# Side-chain changes in a minibinder against a Runella LytTR-type protein

The starting design is a largely helical, 71-residue minibinder modelled against an HTH LytTR-type domain-containing protein from Runella. All structures and binding outcomes here come from computation, not from experiment.

Target sequence: MMNTYSFPLSTLGLPNLMIQTSDGKRPVNISEIVFLESARNYTFAYLTDGSRVITSKTIGIFESPFAKHGFIRINKSIIANLSYITESCKNEGYAIRLLNGQWHTCSRRRTSKVKKVIKQLKTL

Starting design: MRARLAALIEAPPPFFEEAARVLKSMSKAERLEFAREVFKHASRRVRRNLKIAIALAGLPKKEVEEIRRLQ

Modelled complex:
Amino acid sequence: MMNTYSFPLSTLGLPNLMIQTSDGKRPVNISEIVFLESARNYTFAYLTDGSRVITSKTIGIFESPFAKHGFIRINKSIIANLSYITESCKNEGYAIRLLNGQWHTCSRRRTSKVKKVIKQLKTL
Amino acid sequence: MRARLAALIEAPPPFFEEAARVLKSMSKAERLEFAREVFKHASRRVRRNLKIAIALAGLPKKEVEEIRRLQ
């Protein structure tokens, strides 16, 4: 049984992401975020339950605080949770697959760092 | 510091970046001993968290292979 300890984004000095539940709204726990995706002037957070929530903050403000907890920027649009990367592929570039089944291409300048981390995870 | 590293990888959510820094500051012998204890006694969750921290630390490939063999 997985630990369901609450860790809202306000703990990191960031605005909370809110999710609607049957009992009202609650802050999103950082551990339930599979990845963040940039969309124009806002950011989506894709959650482990398959839903997504939105914030008006641009994706860059999340990079440093989220890196503390095992997230990695893979391109200009995506910050991925290392805990939810399921596959990788080295076909004319480098791509990773996330828990939701989606593939995302690493930008060329970020590939070396991401590949090193993923390669060590596969060895272990 | 073994106690600090344990706290960082056991926290929900784990403090992976700081755990990686602590791992890099340890000697190889200390890292291997810590990994042996984790793989022998810790929960599946904590074992996985250690692996993520090791990957972020970017330890030498030979040492990563030695750690894998402790499992």

The binder sits on two patches. Its P13–F15 loop and the start of helix 2 lie against target K68 and H69, with backbone hydrogen bonds from binder P14, F16 and E17. Its helices 4 and 5 cover target L82 and S83 and the C-terminal stretch from V117 to L124, largely through nonpolar side chains. Each trial makes changes to the binder, working from the best design so far.

## Trial 1: P13K and F15K

P13K with F15K is predicted to weaken binding greatly. In the binder loop, P13 rests against target F7, I30 and H69, and F15 against the same histidine. With two lysines, the binder has no reliable placement. Flexible, charged side chains probably suit this partly nonpolar patch less well than rings do.

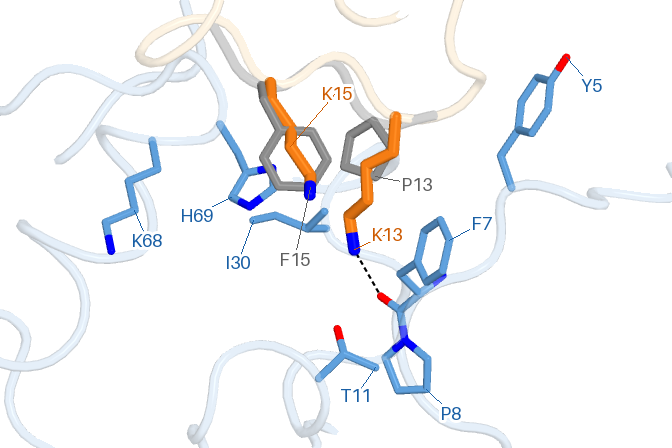
P13K and F15K near target F7, I30 and H69, with old side chains gray, new ones orange and target residues blue. Only one of the repeated predictions is pictured each time, with dashes for its possible hydrogen bonds; the text follows the consensus of the predictions, so the two can differ.

## Trial 2: P13F and E17Q

The design with P13F and E17Q ranks far lower than the start. Binder F13 keeps the proline's partners and adds target S31, while Q17 in helix 2 retains its backbone hydrogen bond to target K68 and adds A67. These contacts do not explain the drop. Losing proline's rigidity, or a negative charge near target K68, may matter.

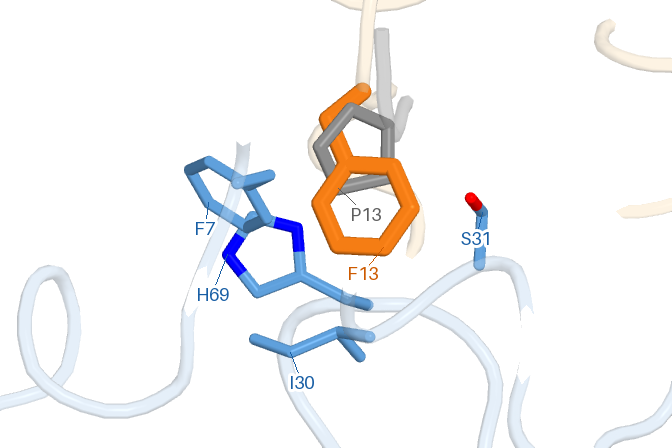
P13F beside target F7, I30, S31 and H69.

## Trial 3: P14G and R48I

Combining P14G and R48I is predicted to be severely damaging. Beforehand, the binder's P14 backbone hydrogen-bonds to target H69, and R48 in helix 4 bonds to the backbone of target S83. Afterwards, the binding mode is uncertain. Glycine may loosen the loop, and isoleucine's side chain cannot donate a hydrogen bond.

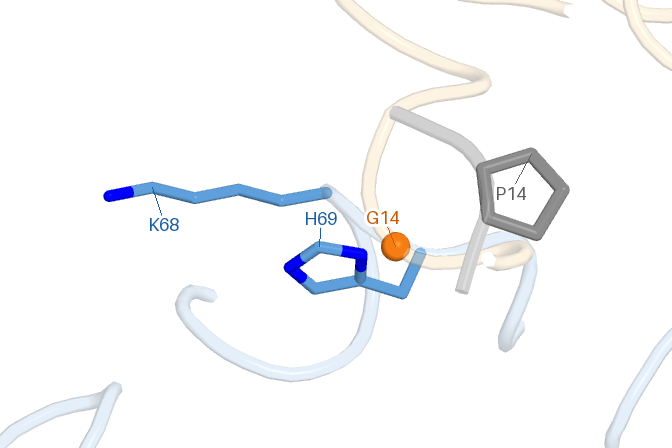
P14G near target K68 and H69, with the variant laid onto the earlier design's pose.

## Trial 4: I52V, A55P and L59Y

Together, I52V, A55P and L59Y rank far lower. In helix 4, binder I52 contacts target L82, S83 and L121, and A55 contacts target V117, Q120 and L121. Just beyond, the binder's L59 backbone bonds to target Q120. The variant cannot be placed with confidence. A proline within the helix is a plausible cause, though it is not tested alone.

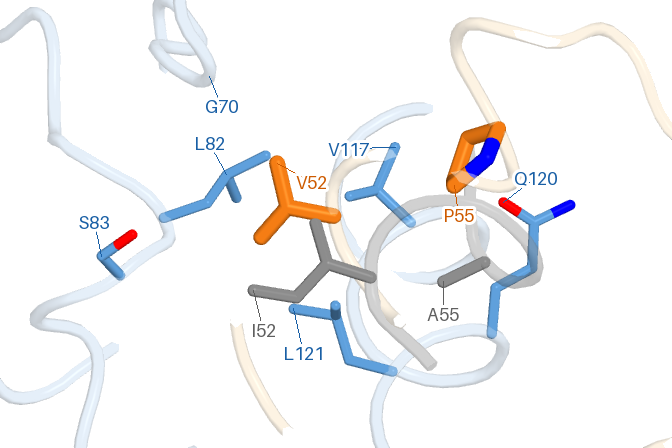
I52V and A55P facing target L82, S83, V117, Q120 and L121.

## Trial 5: P12R, L56V and V64L

P12R, L56V and V64L are jointly predicted to strengthen binding. In helix 5, binder L64 keeps valine's contacts with target T123 and L124 and also reaches Q120. Loop position 12 trades a faint contact with target F7 for faint ones with P15 and N29. In helix 4, V56 only grazes target L82, whereas leucine lies against both L82 and V117.

Elsewhere, binder I52 no longer packs against target L121, nor binder R68 against target T123. Leucine's longer reach may outweigh these losses, but no change is isolated. All three are carried forward in the best design so far.

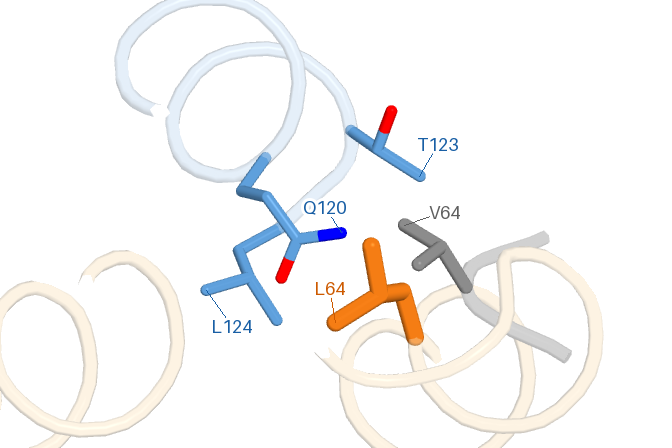
V64L beside target Q120, T123 and L124.

## Trial 6: A11D and L64M

Adding A11D and L64M is predicted to be highly damaging. Binder loop residue A11 only brushes target L14, whereas L64 sits against target Q120, T123 and L124. No dependable complex emerges for the variant. A charge near target L14 could be unfavorable, as could exchanging branched leucine for the more flexible methionine.

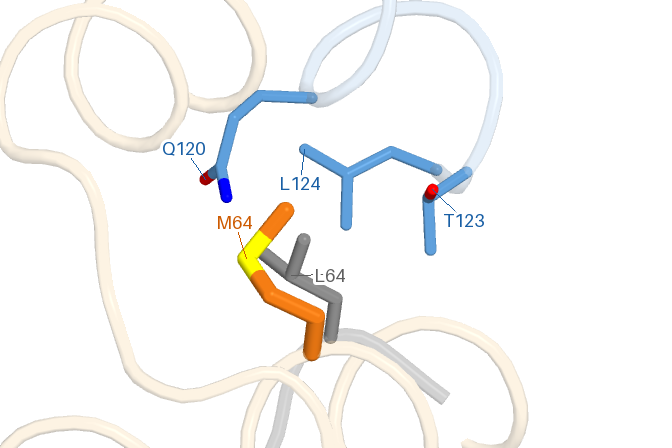
L64M with target Q120, T123 and L124.

## Trial 7: A11R and F15L

With A11R and F15L, the design ranks far below the best so far. In the binder loop, R11 meets target G13 instead of brushing L14, and L15 still contacts target H69. The contacts alone leave the result unexplained, although leucine may be a poor substitute for an aromatic ring beside histidine.

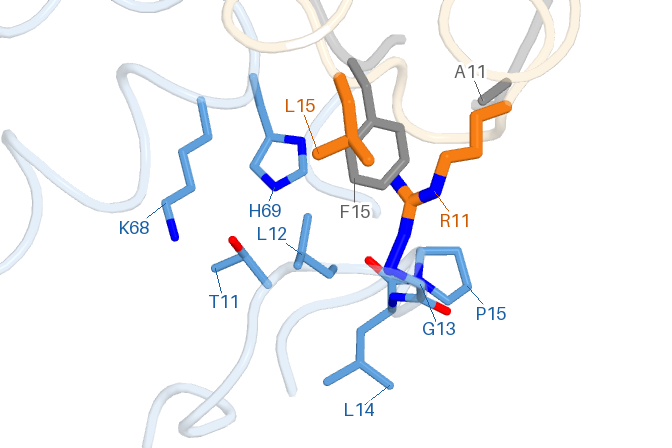
F15L and A11R near target G13, L14 and H69.

## Trial 8: R12Q, R48N and E65N

R12Q, R48N and E65N are predicted to weaken binding sharply. Binder R12 and helix 5 residue E65 make only marginal contacts, but R48 lies against target S83 and bonds to its backbone. The variant's position is unresolved. Asparagine may be too short to replace that arginine, although the other changes could contribute.

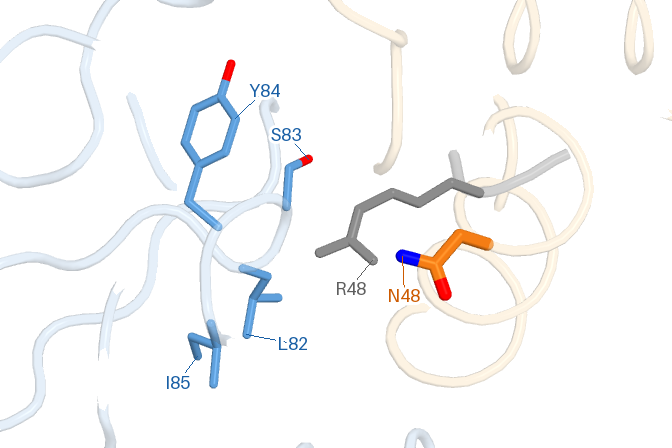
R48N near target L82, S83, Y84 and I85.

## Trial 9: F15E and R68F

The pair F15E and R68F ranks much lower. Binder F15 leans on target H69, while R68 in helix 5 bonds to the backbone of target T123 and touches L124. The new contacts cannot be read reliably. The pair removes both an aromatic ring and a hydrogen-bond donor, so either patch could suffer.

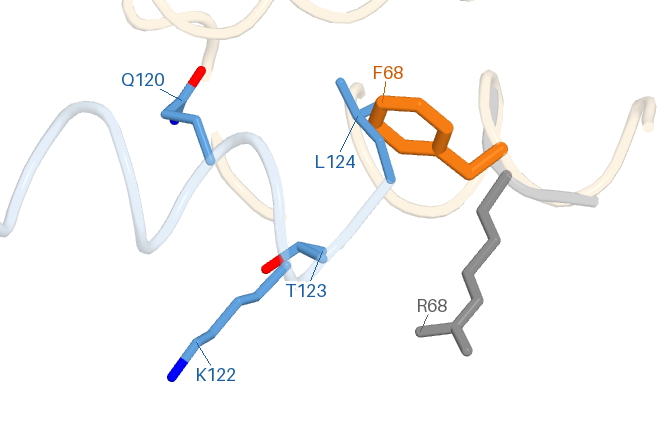
R68F near target T123 and L124, with the variant superposed on the earlier design's pose.

## Trial 10: A55F and E65Q

A55F with E65Q is predicted to be very damaging. The methyl group of binder A55 fits against target Q120 and L121, while E65 scarcely reaches target T123. The variant finds no convincing fit. A phenyl ring probably needs more room than this face of helix 4 offers, though E65Q cannot be ruled out.

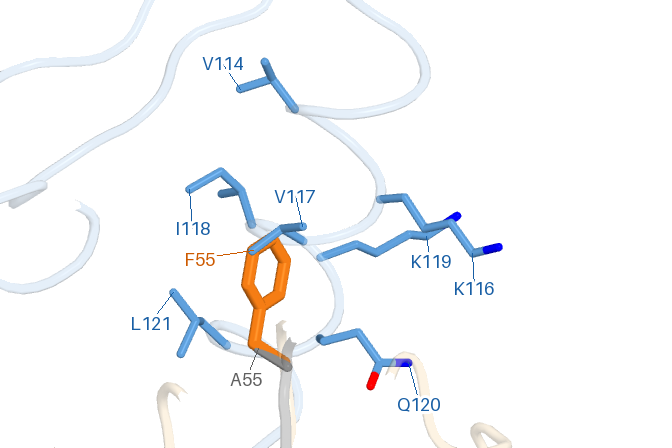
A55F near target V117, Q120 and L121, with the variant overlaid on the earlier design's pose.

## Trial 11: F16N and K51M

F16N and K51M are predicted to weaken binding substantially. Binder F16 contacts target H69 and G70 and shares a backbone hydrogen bond with K68, and binder K51 in helix 4 lies along target L124. The altered binder has no well-defined placement. Polar asparagine may cover the first patch poorly, and methionine removes a positive charge near the target's C terminus.

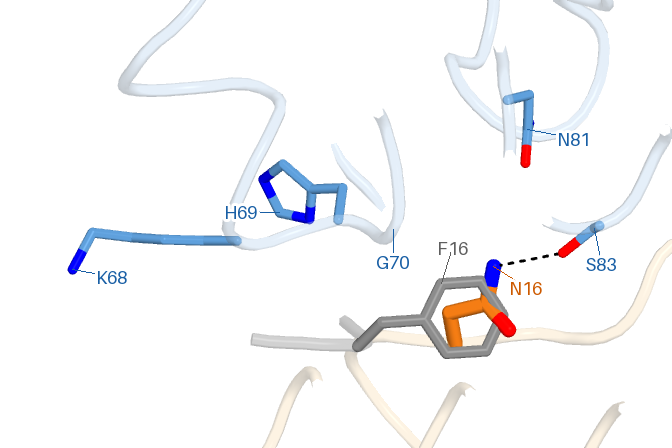
F16N beside target K68, H69 and G70.

## Trial 12: R12M, P13F and F16N

The combination of R12M, P13F and F16N ranks far lower. Binder R12 is peripheral, but P13 nestles against target P15, I30 and H69, and F16 against target H69 and G70. The resulting interface is uncertain. P13F and F16N have each now fared badly with different partners, which suggests, without proving, that they disturb this segment.

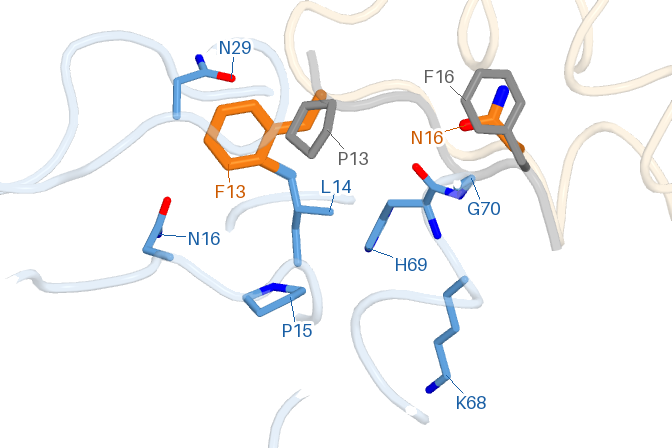
P13F and F16N near target P15, K68, H69 and G70.

## Trial 13: F16L and K51M

Pairing F16L with K51M is predicted to be strongly damaging. The earlier contacts, binder F16 with target K68–G70 and binder K51 with target L124, give way to no trustworthy arrangement. Keeping position 16 nonpolar is therefore not enough here. K51M is shared with trial 11 and could account for both outcomes.

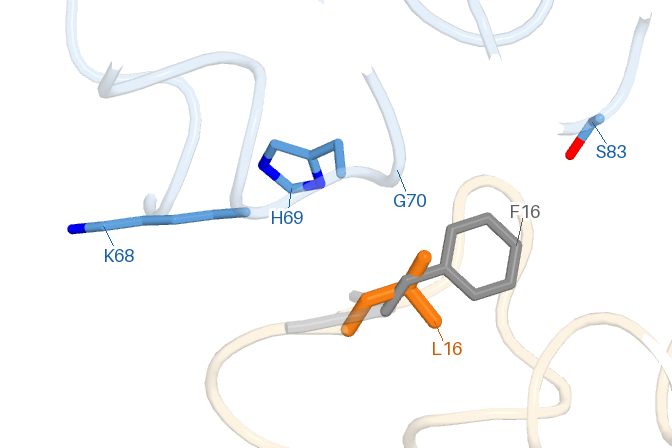
F16L with target K68, H69, G70 and S83.

## Trial 14: A7S, L8I and I52W

A7S, L8I and I52W together rank much lower. Binder A7 and L8, in helix 1, have no persistent contact with the target, whereas I52 sits against target L82 and S83. The variant cannot be positioned reliably. Tryptophan may crowd that site, or the helix 1 changes may disturb the binder's own fold.

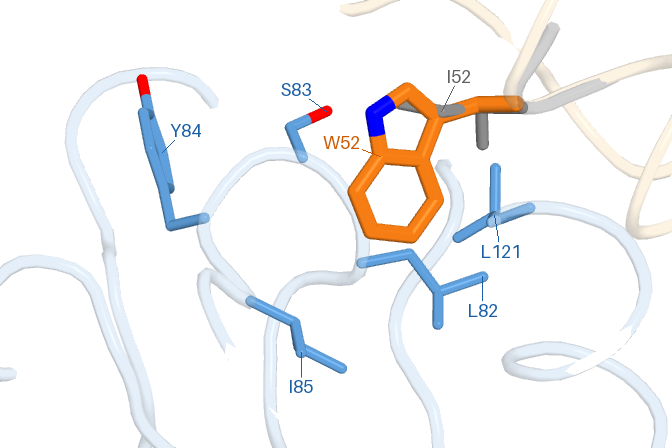
I52W near target L82, S83 and L121, with the variant placed on the earlier design's pose.

## Trial 15: F15Y and F16P

F15Y with F16P is predicted to be advantageous. Binder Y15 keeps an aromatic ring against target H69. P16 also touches that histidine, but loses target G70 and, having no amide hydrogen, the backbone bond to target K68. Binder E17 loses its backbone bond to K68 too, while binder R12 gains contact with target Y5 and binder P13 with target F7.

Proline often suits the start of a helix, and here it may hold the adjoining loop in a shape that repays the lost bonds. Its effect cannot be separated from tyrosine's. Both changes enter the best design so far.

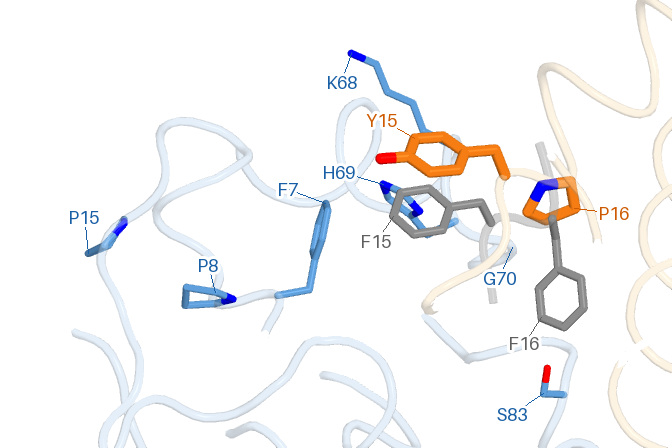
F15Y and F16P near target F7, K68, H69 and G70.

## Trial 16: R12D and R48H

With R12D and R48H, the design ranks higher. Binder R48 by now only skims target S83, whereas H48 rests against it and forms a hydrogen bond. In the loop, D12 gives up the contact with target Y5 and has no lasting partner, and binder P13 loses target F7. Histidine's compact polar ring may suit the serine, although the reduced positive charge could also help. Both changes are kept.

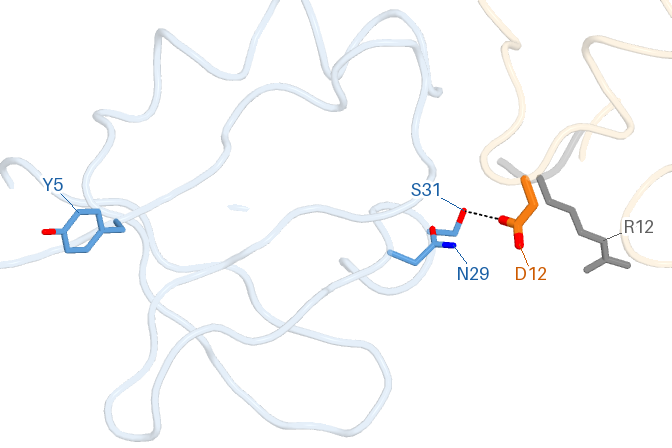
R12D with target Y5, N29 and S31.

## Trial 17: D12P and Y15H

D12P and Y15H are predicted to weaken binding greatly. Binder D12 has no stable target contact, while Y15 lies against target H69. The variant's binding mode is unclear. Proline occupies position 12 in the starting design, so suspicion falls more on the smaller, more polar ring at 15, but the lost negative charge may also count.

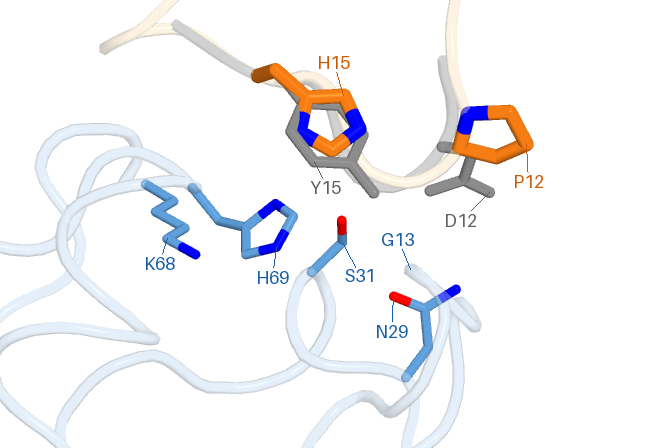
Y15H and D12P near target N29, K68 and H69, with the variant laid over the earlier design's pose.

## Trial 18: Y15F, R68L and Q71R

The design with Y15F, R68L and Q71R ranks far below the best so far. Binder F15 still meets target H69. Position 68 shifts from target L124 to T123, and binder I67 loses L124, although the terminal R71 turns a faint contact with that leucine into a hydrogen bond to its backbone. Poorer enclosure of target L124, or removal of the tyrosine hydroxyl, may outweigh the new bond.

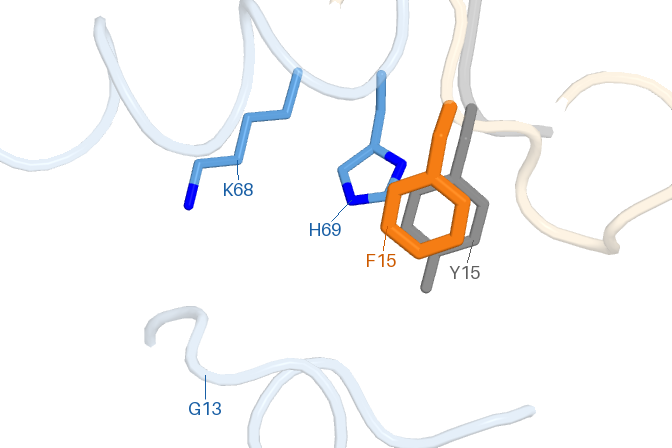
Y15F near target G13, K68 and H69.

## The final design

The best design overall comes from trial 16 and differs from the start by P12D, F15Y, F16P, R48H, L56V and V64L. It ranks far higher than the starting design, and its interface is predicted with confidence.

Final design: MRARLAALIEADPPYPEEAARVLKSMSKAERLEFAREVFKHASRRVRHNLKIAIAVAGLPKKELEEIRRLQ

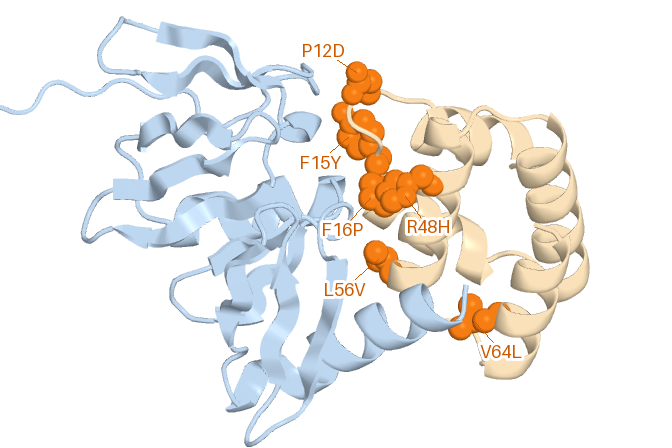
The final complex, with the target pale blue, the binder pale orange and side chains that differ from the start as orange spheres.

## What the predictions favor

Every trial combines changes, so preferences at single positions are inferences. Around target H69, the predictions favor a stiff, ring-rich binder segment. P13 contacts target I30 and H69, the P14 backbone bonds to that histidine, and Y15 and P16 rest against it. Binder E17 lies alongside target A67 and K68.

At target S83, they favor a binder side chain that can both pack and hydrogen-bond, as H48 does. The neighbouring surface appears to suit aliphatic residues of matched size: binder I52 against target L82 and L121, a small A55 against target L121, and L64 across target Q120, T123 and L124. The binder's L59 backbone bonds to target Q120, while its K51, I54, I67 and R68 surround target L124.

The predictions disfavor combinations that replace binder P13 or P14, put a charged or smaller residue at 15, introduce bulky aromatics at 52 or 55, place proline within helix 4, or make K51 or R68 nonpolar. Extra contacts alone are a poor guide, and keeping the loop's shape and the close fit around the target's leucines appears to matter more.